Side-chain edits in a minibinder designed against Helicobacter pylori RuvC

The target was the crossover junction endodeoxyribonuclease RuvC from Helicobacter pylori.

Target sequence: MRILGIDPGSRKCGYAIISHASNKLSLITAGFINITTTRLQEQILDLIEALDCLLDRYEVNEVAIEDIFFGYNPKSVIKLAQFRGALSLKILERIGNFSEYTPLQVKKALTGNGKAAKEQVAFMVKRLLNITSEIKPLDISDAIAVAITHAQRLKPR

Starting minibinder sequence: EREHRRRERERLERELERAAREGDLDRAAEAQTRLVRLRGYERFVSILIFEFDENGSIGKFTPIVLERKPRKQ

Here is the predicted structure of the unmutated complex.
């Protein structure tokens, strides 16, 4: 089973696809959708075109998205929510499902501590997926962590 | 001007390859953005794809650029 994790951050939308088979997790692909436009309408079109490209390239069975956590800037939260709405629509059209996880749920799933530091989450990502490259998983760790969180919810039978 | 653009393109292509080998996604994204803008594209989205092998190592890097075109009916 292949799980797509998405972190819909402002201009870099992180993604990761993991495989969950035979009680093992492995990282298939990870990266960024890099959006350079600033108007919401253009950003939405860019996102859904890029997402279509990814979904044409890789098989995905289930999708996990990091939920919005309110910050201090209401305009940023509203814009991100609209962006997420468009993302969710495209996913439902192409895959037919998605699950949402808060940052606290992700941190707890990865480390056992909902208040864990981002570096602790990234360390656990590398360990759980046996990532041996010298890459900095902090740049992509949130999308991978969301996918792992979903996979762990599927583990118990 | 042609020679300057060619030299700058080649420099950015080397930077993109180096950043990708090092797994530095931020540097790779910046280099790709500059390359696309050097070609004169102003409205684009890019995807930086890293594929991993069974040992957890980067096996392939694929930069994709999508130029957004206006819809016409």
């Amino acid at each position: 089973m292949r799980i797509l994790g998405i972190d819909p951050g402002s201009r870099k939308c992180g993604y990761a696809i993991i495989s969950h088979a035979s009680n093992k997790l492995s990282l298939i692909t990870a990266g960024f959708i890099n959006i350079t436009t600033t108007r919401l309408q253009e950003q939405i079109l860019d996102l859904i075109e890029a997402l279509d490209c990814l979904l044409d390239r890789y098989e995905v069975n289930e999708v996990a998205i990091e939920d919005i956590f309110f910050g201090y800037n209401p305009k940023s939260v509203i814009k991100l929510a609209q962006f997420r709405g468009a993302l969710s629509l495209k996913i439902l059209e192409r895959i037919g499902n998605f699950s949402e996880y808060t940052p606290l749920q992700v941190k707890k799933a990865l480390t056992g501590n909902g208040k864990a530091a981002k570096e602790q989450v990234a360390f656990m990502v590398k360990r759980l997926l046996n990532i041996t490259s010298e890459i900095k998983p902090l740049d992509i760790s949130d999308a991978i962590a969301v996918a792992i969180t979903h996979a762990q919810r599927l583990k118990p039978r | 001007e042609r020679e300057h653009r060619r030299r700058e393109r080649e420099r950015l292509e080397r930077e993109l390859e180096r950043a990708a080998r090092e797994g530095d996604l931020d540097r790779a994204a910046e280099a790709q953005t500059r390359l696309v803008r050097l070609r004169g594209y102003e409205r684009f989205v890019s995807i930086l794809i890293f594929e991993f092998d069974e040992n957890g190592s980067i096996g392939k890097f694929t930069p994709i650029v999508l130029e957004r075109k206006p819809r016409k009916q």

All structures and effects described here are computational predictions, and none was tested by experiment.

The first variant, K60E, left predicted binding about the same as that of the starting design. K60, on the binder's second strand, lay close to the like charge of target R57. Glutamate removed that pairing but made no steady contact of its own, which suggests that the repulsion had cost little. The starting design remained the running best.

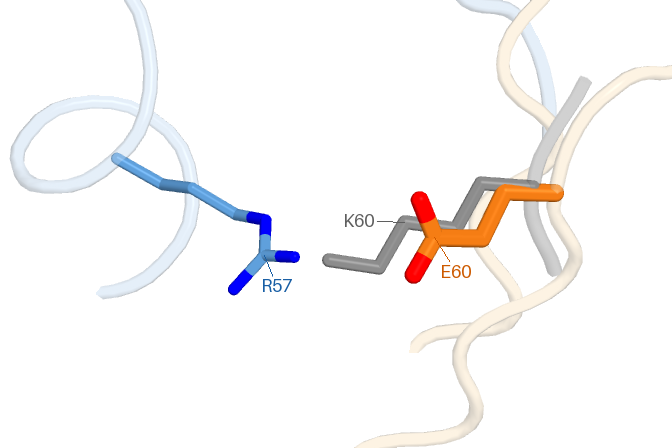
K60E beside target R57, with the old side chain in gray, the new one in orange and the target residue in blue. The close-ups each come from a single predicted structure, whose polar contacts are dashed; a bond that most other predictions lack is treated as absent in the text.

S57V was predicted to be tolerated, with no clear gain, and was not kept. This loop serine had formed a hydrogen bond with target T132, whereas valine only grazed T132 and S133. The bond therefore appeared dispensable, although new packing elsewhere may have offset its loss.

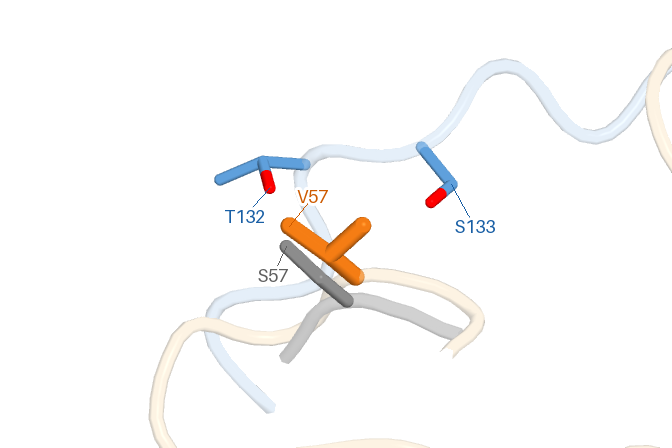
S57V with target T132 and S133.

With I49L, the design was predicted to bind more weakly. On the binder's first strand, isoleucine had rested against target L54, R57 and Y58. Leucine kept Y58 and reached target Y15, but lost the two helix residues. Since the side chains are the same size, shape probably mattered: isoleucine branches next to the backbone, which suits a strand and may have fitted this surface better. I49 was retained.

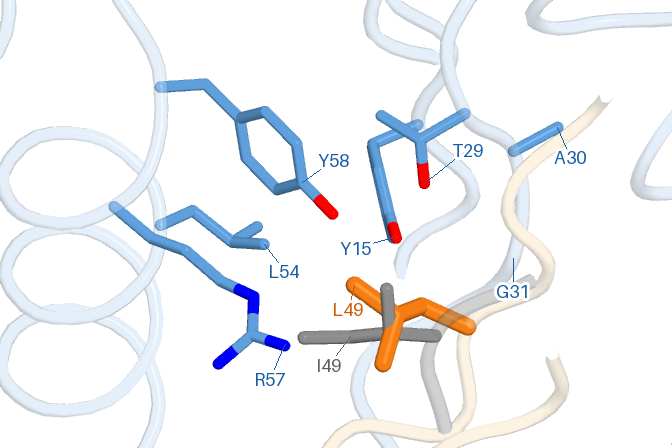
I49L among target Y15, L54, R57 and Y58.

F50W + F52M made predicted binding slightly stronger, and this variant became the running best. Both positions lie on the first strand. W50 kept the backbone hydrogen bonds to target T29 and A30, and its larger ring added packing against A30, S133 and I135. M52 stayed against target L27 and reached I131, but gave up the phenylalanine's contacts with T29 and I135 and its backbone hydrogen bond to I28. The small net gain could have concealed opposing effects, which this variant alone could not separate.

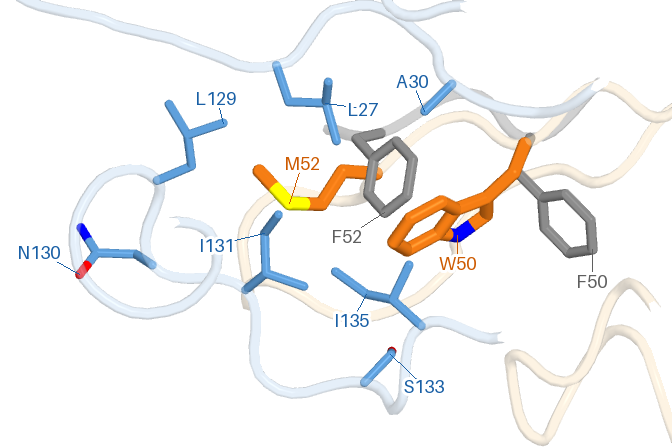
F50W + F52M with target L27, A30, I131, S133 and I135.

The D26V + I64Y variant was expected to be a far weaker binder than the new running best, and was discarded. On the binder's second helix, valine preserved the contact with target P137 but could not replace the aspartate's salt bridge to target K12. On the second strand, tyrosine kept the isoleucine's contact with target C53 and lost that with R57. The missing charge pair, the bulkier ring or both could have been responsible.

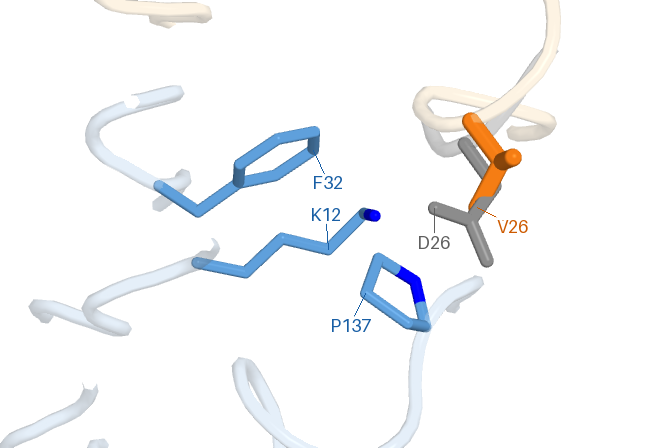
D26V with target K12, F32 and P137.

G56W + I64D was predicted to be severely damaging and was not carried forward. The backbone of G56, in a binder loop, had hydrogen-bonded to target T132 and S133, while binder I64 had lain against target C53 and R57. The variant could not be placed reliably on the target, so its contacts offered no explanation. Tryptophan may have disrupted a loop that relied on glycine's small size and flexibility, and aspartate may have been poorly suited to a packing position, but neither edit was tried alone.

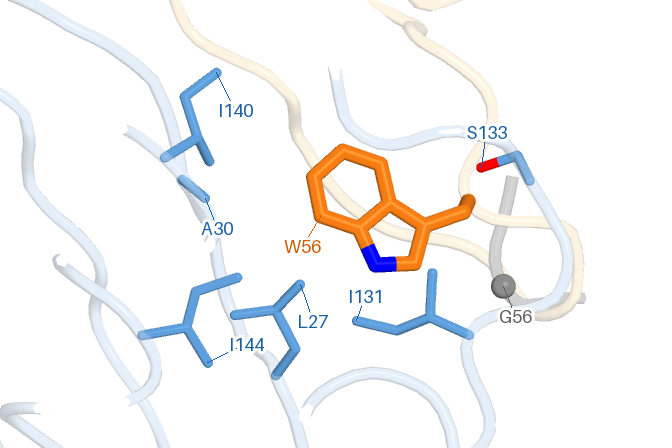
G56W near target I131, S133 and I140, with the old binder laid onto the new pose.

Predicted binding was far weaker with F44L, and the edit was dropped. F44, on the first strand, had both packed against target T36 and bonded to it through the backbone. Leucine maintained backbone bonding but lost the packing. Further along the strand, binder V45 and I47 lost contact with target I35 and L54, respectively, so the aromatic ring may have helped to seat this whole stretch.

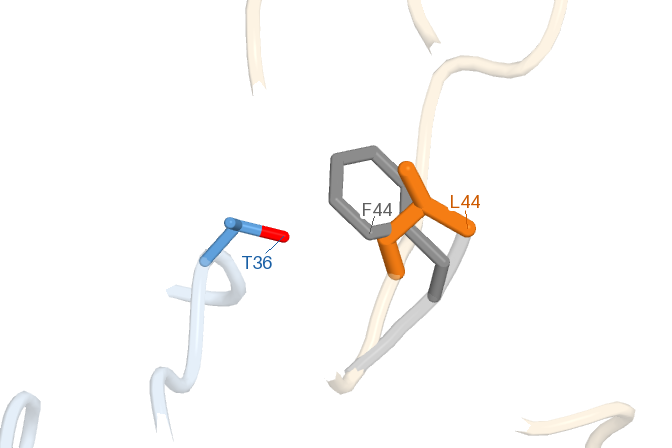
F44L beside target T36.

The variant carrying I47M + N55S was predicted to bind more weakly and was set aside. Methionine, on the first strand, kept the isoleucine's contacts with target A50, C53 and L54 and extended to Y15 and I33. Loop position 55 only brushed target T132 with either side chain. Meanwhile, binder I49, W50 and M52 lost their respective contacts with target R57, I135 and L27. The longer methionine may have gained contacts at its neighbours' expense, although a contribution from N55S could not be excluded.

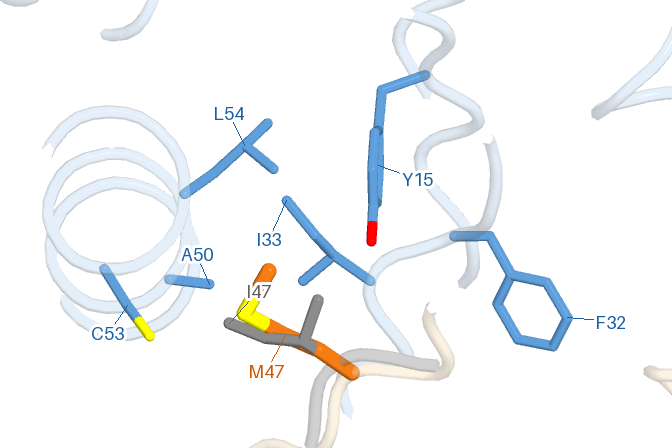
I47M among target Y15, I33, A50, C53 and L54.

L48S was expected to give a much weaker binder, so leucine stayed. Both residues made a backbone hydrogen bond from the first strand to target F32 and touched that residue, so the local contacts did not explain the size of the effect. A small polar serine would plausibly cover the aromatic ring less well than leucine. Packing was also lost between binder I47, I49 and W50 and target L54, R57 and A30, respectively.

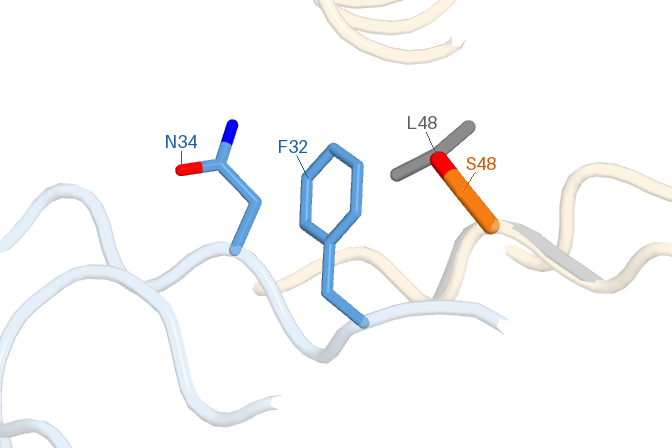
L48S with target F32 and N34.

S46T left predicted binding essentially unchanged and was not adopted. Serine and threonine made the same backbone hydrogen bond to target N34. This first-strand position seemed to contribute mainly through strand pairing, to which an extra methyl group would add little.

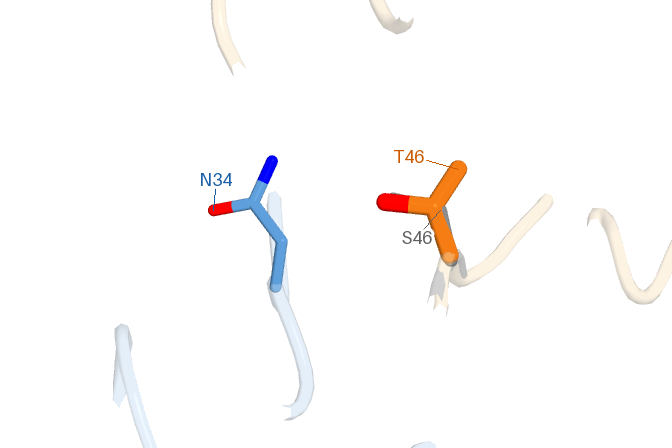
S46T beside target N34.

I64V was predicted to be tolerated, but did not displace the running best. The shorter valine only skimmed target C53 and R57, against which isoleucine had packed. Close packing here thus appeared unnecessary. Its loss alone was unlikely to explain the earlier variants containing I64Y or I64D, although added bulk or charge might still have been harmful.

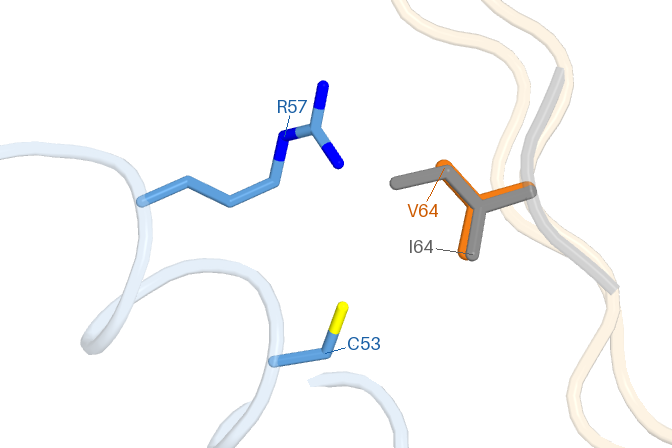
I64V with target C53 and R57.

For W50Y, predicted binding was weaker, and tryptophan was retained. Tyrosine preserved the backbone hydrogen bonds and the packing against target A30 and I135, while exchanging S133 for I140. Nearby, binder M52 lost target I131, and binder S57 lost its bond to target T132. The broader tryptophan ring probably filled the space beside this target loop better.

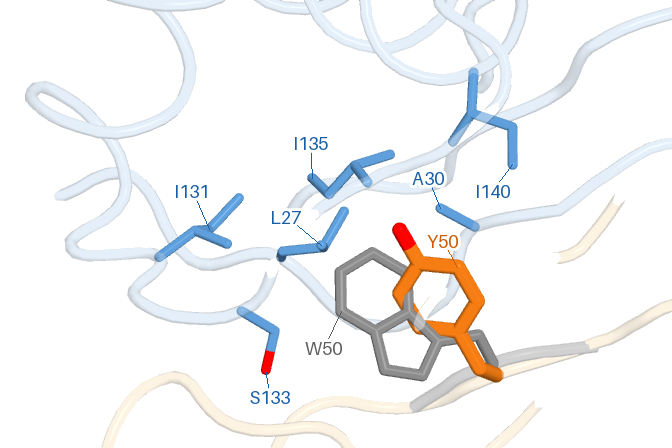
W50Y with target A30, S133, I135 and I140.

V45Y + W50T was predicted to bind far more weakly, and neither edit was kept. On the first strand, Y45 retained the valine's contacts with target I35 and D46, added E49 and A50, and hydrogen-bonded to E49. T50 kept its backbone bonds but packed only against target A30, losing S133 and I135. The binder's G23 and D24 also lost their hold on target K136. A cost from removing the large ring would agree with W50Y, but V45Y may have contributed despite its extra contacts.

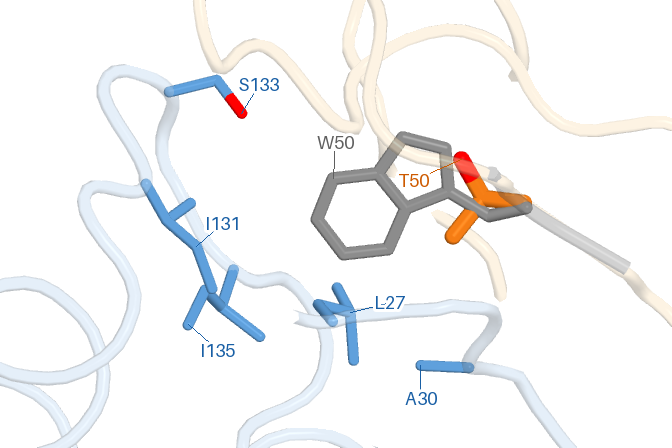
W50T with target A30, S133 and I135.

R71I was predicted to be advantageous, and the variant became the running best. The arginine, in a loop near the binder's C terminus, had made no steady target contact, whereas isoleucine packed against target E42. Binder R43 also gained packing against target T37 and E42 and a salt bridge to D46, but these had appeared with I64V and W50Y without an overall benefit. The likelier explanation was therefore the new nonpolar contact, presumably with the carbon portion of the glutamate side chain.

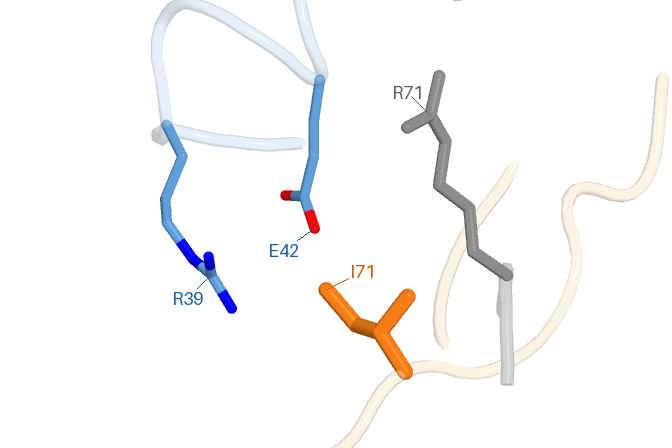
R71I near target R39 and E42, with the old binder laid onto the new pose.

With M52F, which restored the starting residue, the design was predicted to bind more tightly, and the edit was kept. Phenylalanine held on to target L27, gave up I131, and recovered both the packing against T29 and I135 and the backbone hydrogen bond to I28. Binder W50 also gained contact with target I140. The rigid ring seemed to seat this end of the strand better than flexible methionine. By inference, the earlier gain from F50W + F52M had come from the tryptophan.

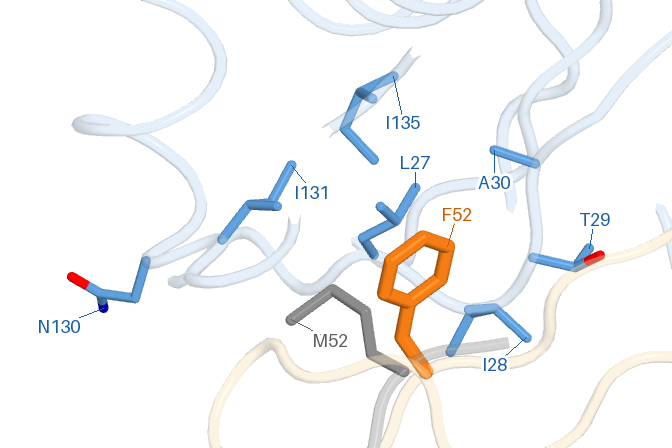
M52F with target L27, I28, T29, I131 and I135.

This variant was the best overall. It differed from the starting design by F50W + R71I and was expected to be a far stronger binder, with a confidently modelled interface.

Final sequence: EREHRRRERERLERELERAAREGDLDRAAEAQTRLVRLRGYERFVSILIWEFDENGSIGKFTPIVLERKPIKQ

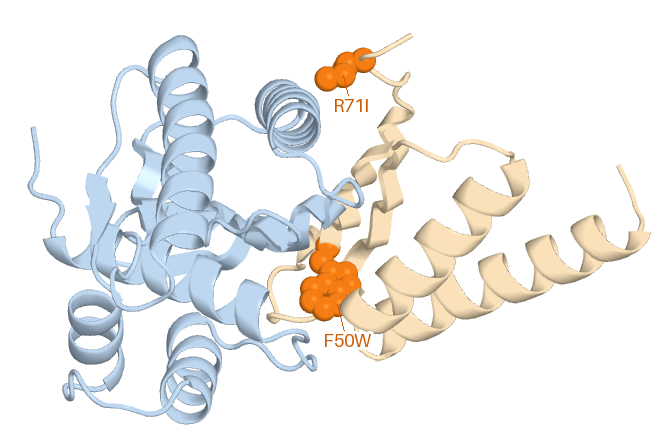
The final complex, with the target in pale blue, the binder in pale orange and the side chains changed by F50W + R71I as orange spheres.

Taken together, the predictions favored a binder strand that bonded through its backbone to target I28, A30, F32, N34 and T36 and carried well-fitted nonpolar side chains. On the binder, these were phenylalanine at 44 and 52, leucine at 48, isoleucine at 49 and tryptophan at 50, supported by isoleucine at 71 against target Q41, E42 and L45. They also favored keeping binder V45, I47, the loop glycine G56 and the salt bridge from D26 to target K12, although that evidence came only from paired edits. Binder positions 46, 57, 60 and 64 accepted the single substitutions tried without gain. The changes to avoid were smaller side chains at 44, 48 and 50, altered branching at 49 and methionine at 52, since intact backbone bonds or new contacts elsewhere did not ensure stronger predicted binding.